# Designing a minibinder against an Aspergillaceae NAD(P)-binding protein

Target sequence: MSGNRLQSKVCVVTGASSGLGRAIAMAFAQEGAKLVVCGDIRQTPAGAPEPDAEGAEEEEIEDDLSSDSDSDDEDDPAANDPNRFVPTDQLICQLYGEGKAFFVSTNTTVEEQVEKLVATAVKEGGRLDVMVNNAGVFGPMGSAHELATEDFQKTMAVNVTGPFLGTKYAVKAFLEQEADEEGQRGKIINMASAVAFREVPMAFSYNISKAAVVSLTKTTAVQYAAQKIRCNAICPGFINTNMTEMMFAMPQGAGFMERATPLGFAKNGTAEVGKSAVYLASDESSWVTGASLAVDGGFAVHT

Starting binder: NEEIEEMSYGMQFLLLVMVVEWKDQGGKDEELREEIEKFLEFVRDFAKKHGYSESILDQIEEMYNS

Computed backbone of the complex, before any changes:
Amino acid sequence: MSGNRLQSKVCVVTGASSGLGRAIAMAFAQEGAKLVVCGDIRQTPAGAPEPDAEGAEEEEIEDDLSSDSDSDDEDDPAANDPNRFVPTDQLICQLYGEGKAFFVSTNTTVEEQVEKLVATAVKEGGRLDVMVNNAGVFGPMGSAHELATEDFQKTMAVNVTGPFLGTKYAVKAFLEQEADEEGQRGKIINMASAVAFREVPMAFSYNISKAAVVSLTKTTAVQYAAQKIRCNAICPGFINTNMTEMMFAMPQGAGFMERATPLGFAKNGTAEVGKSAVYLASDESSWVTGASLAVDGGFAVHT
Amino acid sequence: NEEIEEMSYGMQFLLLVMVVEWKDQGGKDEELREEIEKFLEFVRDFAKKHGYSESILDQIEEMYNS
């Protein structure tokens, strides 16, 4: 029954303007969410042209894409998407109706902005049902003895403090409201990584941050299970987004990623993650909590 | 500008994964070896073009050759 798995649910997604967050927000709206509140530092998707820039071009990114890559742009579904630059909240409203989404400017490392994001969902939707902590970065690479402390701290702020703050304010909202018709008070979905399971050398901050997200997920799940709040993680593999575009444009990188992914590249990798997010957000997963779900085409287990 | 730098970090991460997998195979996969070398060149040229430090790429290359 397409289009109603999230009927009447009020959802918040961080990092919703681009990549996986955009795909999750779109999937929630498609499944009948009452409201999807899109939190991000910018409303427009990554790579979008600036509105006022006369003759503003995308020269540096397009030049890099054309240097060693073949004609991958013609075969890339995202490059051919006529809506790829429409803000996520506006596209949801165009496709599913006025009032189905809002944008809230949110830096997830700033507590007051995360509090406002959640408060907006409660104000506009009447409750909060689903919190997706998706905003994240790779951050600078480096060995432990050479990595600048400030660089480590910045990665931890986005990838760990951000999900903590999202969890903090989502749980406050969940505890102040009545359970839904199925007896659930709320669901939290945290974005971890299937690749971080490898403990890749020199990916020091990133690996630690994603392990912390898994621990945050399990701790939250155990802490709040008695109040019918569920908390789970999605661990994506290599997914083609604007953030990873350069990886997929290079034949050497793309070839490796595809061989290392037993199911091969998904036809639409962000949509595959969206499907898993819908499952974890819906009542179909009512007995799933504290899990780390690999959505990676088998990457984590291929070795 | 920060988005472009984040793309550079992502490519460095993929390079690291490729090197780890190549070493886990005992350094015997010739196709992966060639891919690492060519991808490293690309990422280094990207860093030079945008004025980013190449120090991490030197460290990755040192790990690859060790």
């Amino acid at each position: 029954m397409s289009g109603n798995r999230l009927q009447s649910k009020v959802c918040v997604v961080t990092g919703a303007s681009s990549g996986l967050g955009r795909a999750i927000a779109m999937a929630f709206a498609q499944e009948g969410a009452k409201l999807v509140v899109c939190g991000d530092i910018r409303q427009t998707p990554a790579g979008a042209p600036e509105p006022d820039a006369e003759g503003a071009e995308e020269e540096e990114i397009e030049d890099d894409l054309s240097s060693d890559s073949d004609s991958d742009d013609e075969d890339d579904p995202a490059a051919n998407d006529p809506n790829r630059f429409v803000p996520t909240d506006q596209l949801i409203c165009q496709l599913y109706g006025e009032g189905k989404a809002f944008f809230v400017s949110t830096n997830t490392t700033v507590e007051e902005q995360v509090e406002k994001l959640v408060a907006t969902a409660v104000k506009e939707g009447g409750r909060l049902d689903v919190m997706v902590n998706n905003a994240g970065v790779f951050g600078p690479m480096g060995s432990a003895h050479e990595l600048a402390t400030e660089d480590f701290q910045k990665t931890m702020a986005v990838n760990v403090t951000g999900p903590f703050l999202g969890t903090k304010y989502a749980v406050k909202a969940f505890l102040e409201q009545e359970a839904d018709e199925e007896g659930q008070r709320g669901k939290i979905i945290n974005m971890a990584s299937a690749v971080a399971f490898r403990e890749v050398p020199m990916a020091f901050s990133y690996n630690i941050s994603k392990a912390a997200v898994v621990s945050l997920t399990k701790t939250t799940a155990v802490q709040y299970a008695a109040q019918k709040i569920r908390c789970n993680a999605i661990c994506p593999g290599f997914i083609n987004t604007n953030m990873t575009e350069m990886m997929f444009a290079m034949p050497q990188g793309a070839g490796f990623m595809e061989r290392a992914t037993p199911l091969g590249f998904a036809k639409n990798g962000t949509a595959e993650v969206g499907k898993s997010a819908v499952y974890l957000a819906s009542d179909e997963s009512s007995w799933v909590t504290g899990a780390s779900l690999a959505v990676d085409g088998g990457f984590a287990v291929h070795t | 500008n920060e988005e472009i730098e984040e793309m550079s970090y992502g490519m460095q991460f993929l390079l690291l994964v490729m090197v780890v997998e190549w070493k886990d195979q005992g350094g015997k996969d010739e196709e992966l070896r060639e891919e690492i070398e060519k991808f490293l060149e690309f990422v280094r040229d990207f860093a030079k073009k945008h004025g980013y430090s190449e120090s991490i790429l030197d460290q990755i290359e040192e790990m690859y050759n060790s």

All structures and binding outcomes here are computed predictions, with no affinity measurements behind them.

## Mutant 1

Is E3D/L16F/V17I/E31D predicted to gain or lose affinity relative to the incumbent, here the starting binder? It loses heavily. On the binder's first helix, Phe16 adds target Val200 and Pro201, but Ile17 gives up Phe299. Asp3 keeps the salt bridge to target Arg42, whereas Asp31, on the second helix, loses the one to Arg259, perhaps for lack of reach.

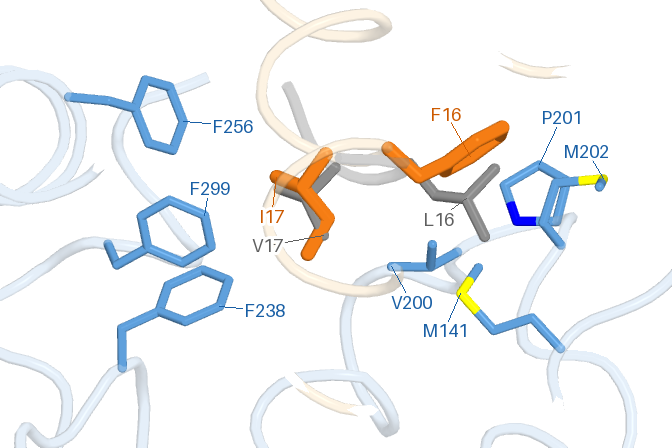
L16F/V17I near target Met141, Val200, Pro201 and Phe299, with old side chains gray, new ones orange and target residues blue. Each close-up shows one of several predicted models, with close polar atoms joined by dashes; the description keeps to bonds found in a majority of the models.

## Mutant 2

Would F13Q/L14M/L32I/F42H be expected to mature affinity? No, predicted affinity erodes sharply. Binder Phe13 and Leu14 fill a largely hydrophobic surface. Gln13 loses target Val195, Val200 and Ala203, and Met14 loses Phe238, Gly253 and Phe256. On the second helix, Ile32 leaves target Phe256 and His42 leaves Met246. This widespread loss of nonpolar packing probably explains the drop.

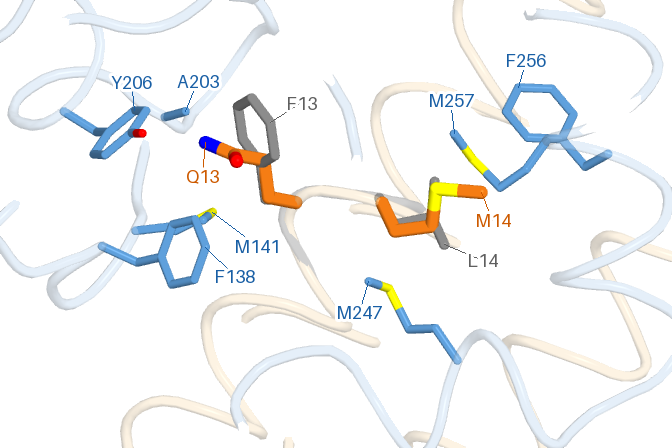
F13Q/L14M near target Phe138, Tyr206, Met247 and Phe256.

## Mutant 3

What verdict do the predictions give M7H/V17H? Favourable; computed binding goes up. Binder Met7 only rests against target Met246, while His7 also packs against Met243 and hydrogen-bonds to its backbone. His17 trades target Phe238 and Phe299 for Val195 and Arg198, keeping Val200 and Phe256. Histidine's flat, polar ring may suit these partly polar sites, though either mutation could be responsible. Both pass into the new incumbent.

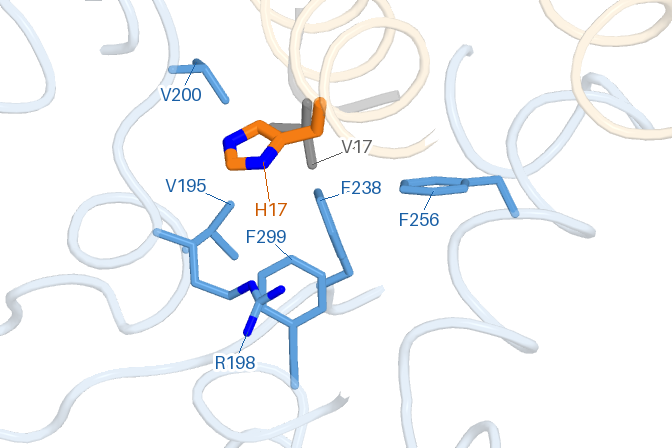
V17H among target Val195, Arg198, Val200 and Phe256.

## Mutant 4

Is E6Q/F39Y predicted to be favourable or unfavourable? Unfavourable. Binder Gln6 preserves Glu6's hydrogen bonds to the backbone of target Phe138 and Gly139, but loses its charge and its packing on Phe138. Tyr39 keeps target Met250, adds Gln252 and Gly253, and hydrogen-bonds to the Met247 backbone. The contacts do not readily explain the decline, although a carboxylate may accept those backbone bonds better than an amide.

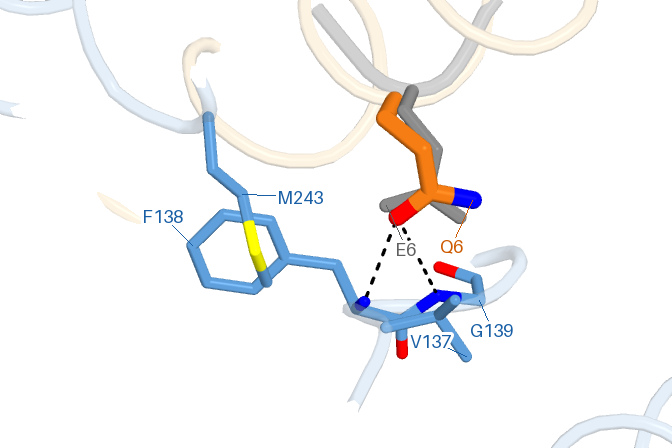
E6Q beside target Val137, Phe138 and Gly139.

## Mutant 5

Does L14E/I56M gain or lose modelled affinity against the incumbent? It loses a great deal. Met56, on the binder's third helix, meets target Met141 and Met202 just as Ile56 does. Glu14, however, loses target Phe238 and Phe256 and puts a charge between Met247 and Met257. Stripping water from a carboxylate with no positive partner is the likely cost.

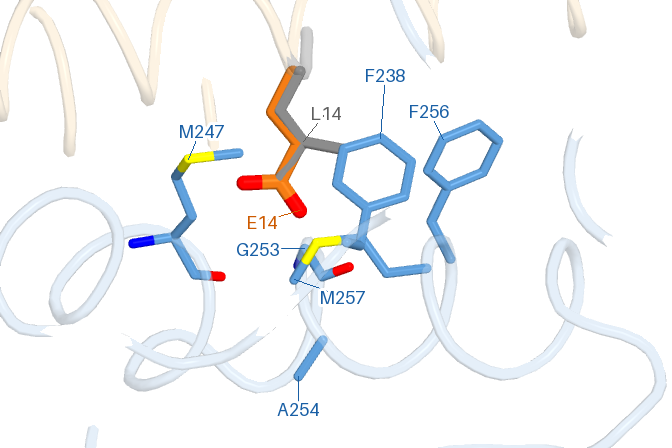
L14E among target Phe238, Met247, Phe256 and Met257.

## Mutant 6

Would Q12R/F46L count as affinity-maturing? No, computed affinity falls steeply. Binder Gln12 lies against target Met141, which Arg12 only grazes. Leu46 retains target Met246 but lacks Phe46's contact with Asp64. A charge beside methionine and the loss of a broad aromatic face could each contribute, though the contact changes look modest for such a fall.

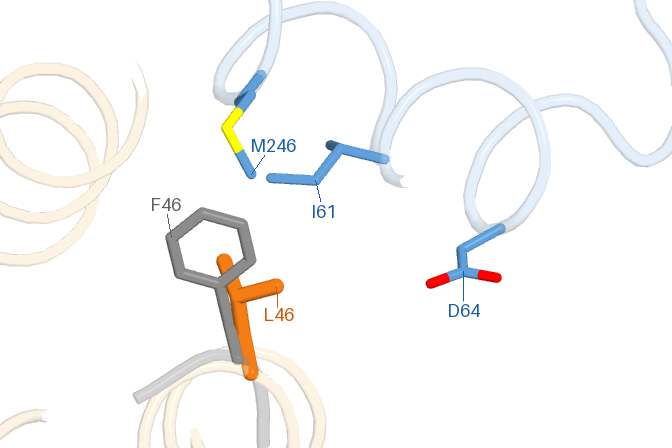
F46L near target Asp64 and Met246.

## Mutant 7

How is E6D/F13V/L14I/E31D expected to affect binding? Very unfavourably; predicted binding goes far down. No reliable bound arrangement emerges, so the new contacts are unknown. The mutations shorten the binder glutamates that hold the target's Phe138–Gly139 backbone and Arg259, and put beta-branched residues at the central positions 13 and 14. Reduced reach and poorer helix formation are plausible causes.

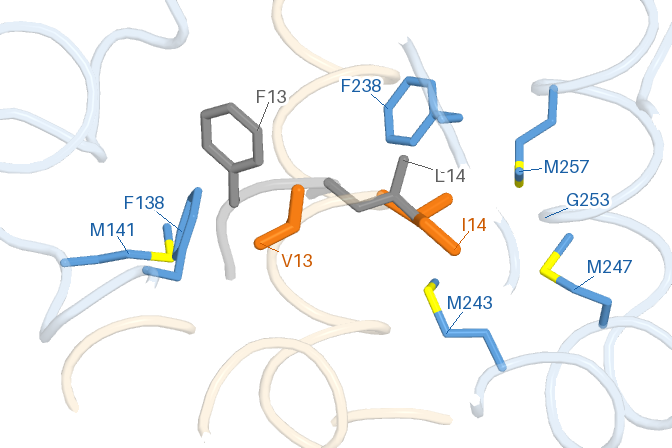
F13V/L14I near target Phe138, Met141, Phe238 and Met247.

## Mutant 8

Do the predictions favour E3Q/M11Q/F13N/L16Y? No, they strongly disfavour it. Binder Gln3 forfeits the salt bridge to target Arg42, and Gln11 shifts from Met246 to Ala249. Asn13 retains only target Phe138, vacating Met141, Val195, Ala203 and Tyr206. Tyr16 adds target Pro201, which apparently cannot offset these losses. The emptied Phe13 site is a leading suspect.

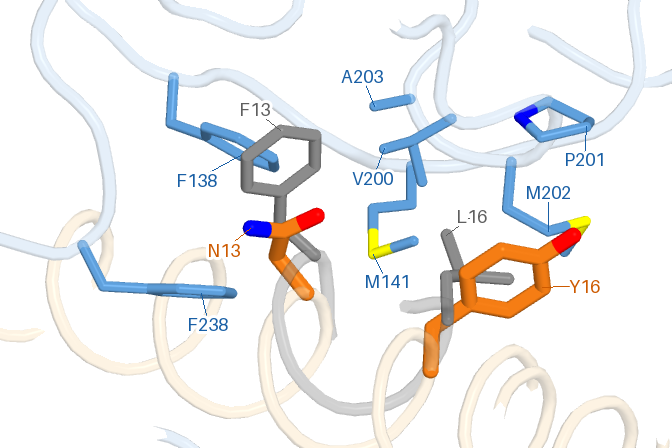
F13N/L16Y near target Phe138, Met141, Pro201 and Ala203.

## Mutant 9

Does E6M/E21L gain or lose predicted affinity? It loses substantially. Binder Met6 cannot reproduce the hydrogen bonds to the target's Phe138–Gly139 backbone and lies against Met243 instead. Leu21 keeps target Phe256 but sacrifices Glu21's salt bridge to Arg198 and hydrogen bond to His302. These sites flanking the hydrophobic centre seem to need polar partners.

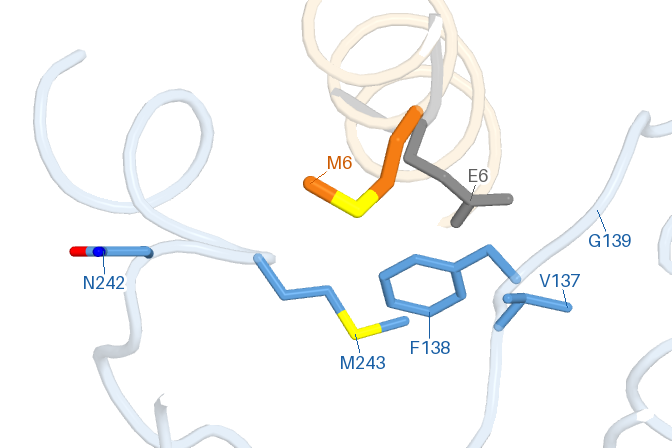
E6M near target Phe138, Gly139 and Met243.

## Mutant 10

Is Y9N/V20M expected to mature affinity? No, it erodes computed affinity. Binder Asn9 gains a hydrogen bond to the backbone of target Gly139 but gives up Tyr9's packing on Pro140. Met20 extends from target Val200 to Arg198 and Pro201, while binder His17 shifts away from Val195 and Arg198. Lost ring-on-proline packing or the displaced histidine may outweigh the additions.

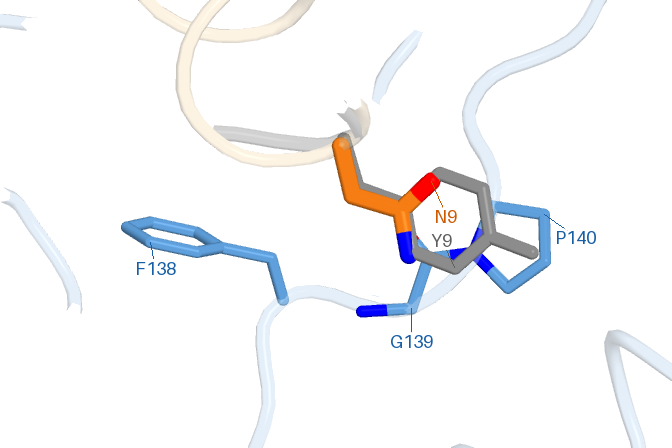
Y9N beside target Phe138, Gly139 and Pro140.

## Mutant 11

What is the modelled verdict on H7K/F39Y/V43A/Q59K? Favourable; predicted binding goes up. Binder Lys7 exchanges the hydrogen bond to target Met243 for a salt bridge with Glu245, still packing on Met246. Lys59 replaces Gln59's hydrogen bonds to target Ser143 and Glu146 with a salt bridge to Glu146. Tyr39 hydrogen-bonds to the target's Met246 backbone, and neither valine nor alanine at binder position 43 makes a lasting contact.

Charge pairing is an attractive explanation, but no mutation is tested alone, and F39Y also appears in the unfavourable mutant 4. All four are carried into the new incumbent.

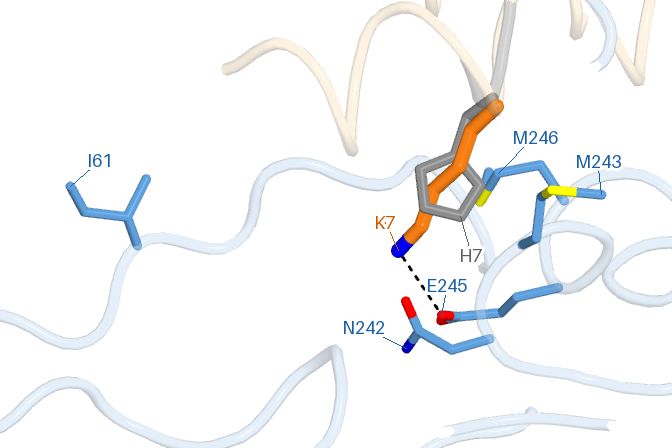
H7K near target Asn242, Glu245 and Met246.

## Mutant 12

Is Y9T/L16F/H17Q/F42I favourable or unfavourable in the predictions? Strongly unfavourable. Binder Thr9 leaves target Gly139 and Pro140 for Met141, Phe16 swaps Val200 for Met141, and Gln17 trades Val195 and Arg198 for Phe238. Ile42 holds only target Met250, whereas Phe42 also covers Ser66, Met246 and Ala249. Removing rings at binder positions 9, 17 and 42 probably weakens the fit.

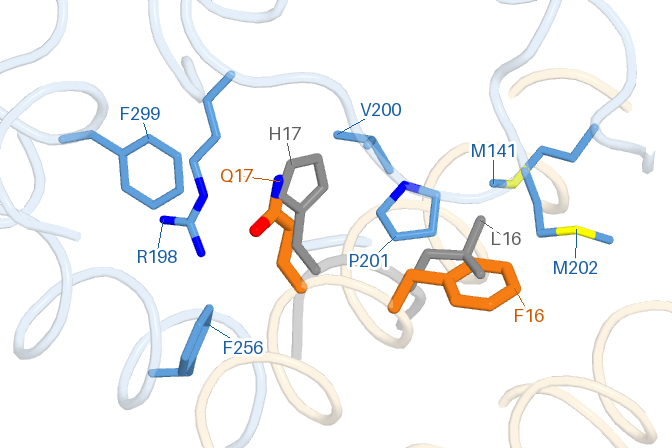
L16F/H17Q near target Met141, Arg198, Val200 and Phe256.

## Mutant 13

Relative to the incumbent, does I4W/E35P/F42A/F46W gain or lose computed affinity? It loses by a wide margin. Binder Trp4, like Ile4 here, has no persistent target contact. Pro35 removes a salt bridge to target Arg259 and may distort the binder's second helix. Ala42 retains only target Met250, and Trp46 loses Asp64, so extra bulk at one position does not appear to replace the neighbouring ring.

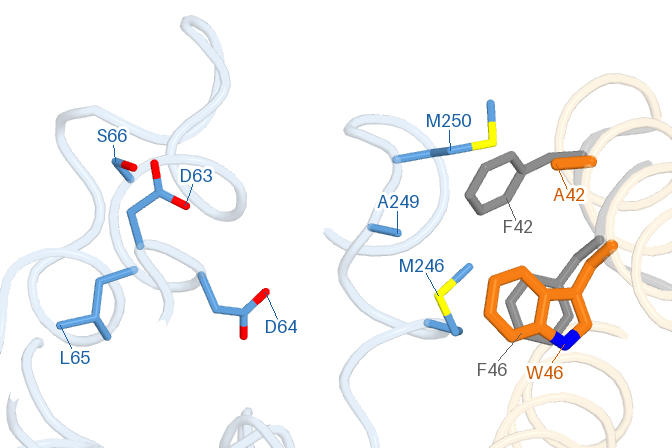
F42A/F46W near target Asp64, Ser66, Met246 and Met250.

## Mutant 14

Would L14N/D45M be predicted to mature affinity? No, it erodes affinity. Binder position 45 makes no stable target contact with either side chain, which points to Asn14. This small amide keeps target Met247 and Met257 but loses Phe238, Gly253 and Phe256. New hydrogen bonds from binder His17 to target Arg198 apparently do not compensate.

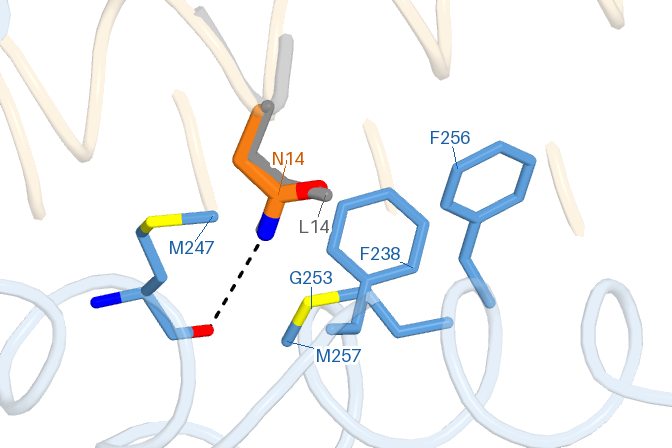
L14N among target Phe238, Met247, Phe256 and Met257.

## The final design

Mutant 11 is the best design overall. It differs from the start by M7K/V17H/F39Y/V43A/Q59K, is predicted to bind better, and has a confidently modelled interface.

Final binder: NEEIEEKSYGMQFLLLHMVVEWKDQGGKDEELREEIEKYLEFARDFAKKHGYSESILDKIEEMYNS

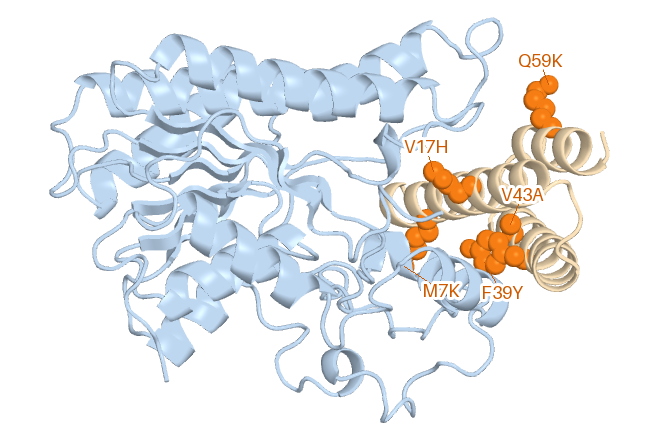
The final complex, with the target pale blue, the binder pale orange and side chains that differ from the start as orange spheres.

## What this target wants

The predictions favour a hydrophobic centre on the binder's first helix: aromatic Phe13 against target Phe138, Met141 and Tyr206, and Leu14 among Phe238, Met247, Phe256 and Met257. Every mutant altering either position fares worse, even with nonpolar replacements, so shape seems to matter too. Nearby, the favoured binder keeps Tyr9 on target Pro140, Leu16 along Val200–Met202 and His17 beside Val195 and Arg198. Its second helix lays the rings of Phe42 and Phe46 against target Met246.

Around this centre, the predictions favour long, charged side chains. Binder Glu6 holds the target's Phe138–Gly139 backbone, Glu21 meets His302, Glu3 pairs with Arg42, and Glu31 and Glu35 pair with Arg259. Binder Lys7 and Lys59 complement target Glu245 and Glu146.

The predictions argue against polar or beta-branched residues at binder positions 13 and 14, shortened or neutralized interface glutamates, aromatics at 16, loss of the rings at 9, 42 and 46, and proline within the second helix. Because every mutant combines mutations, each of these preferences remains an inference.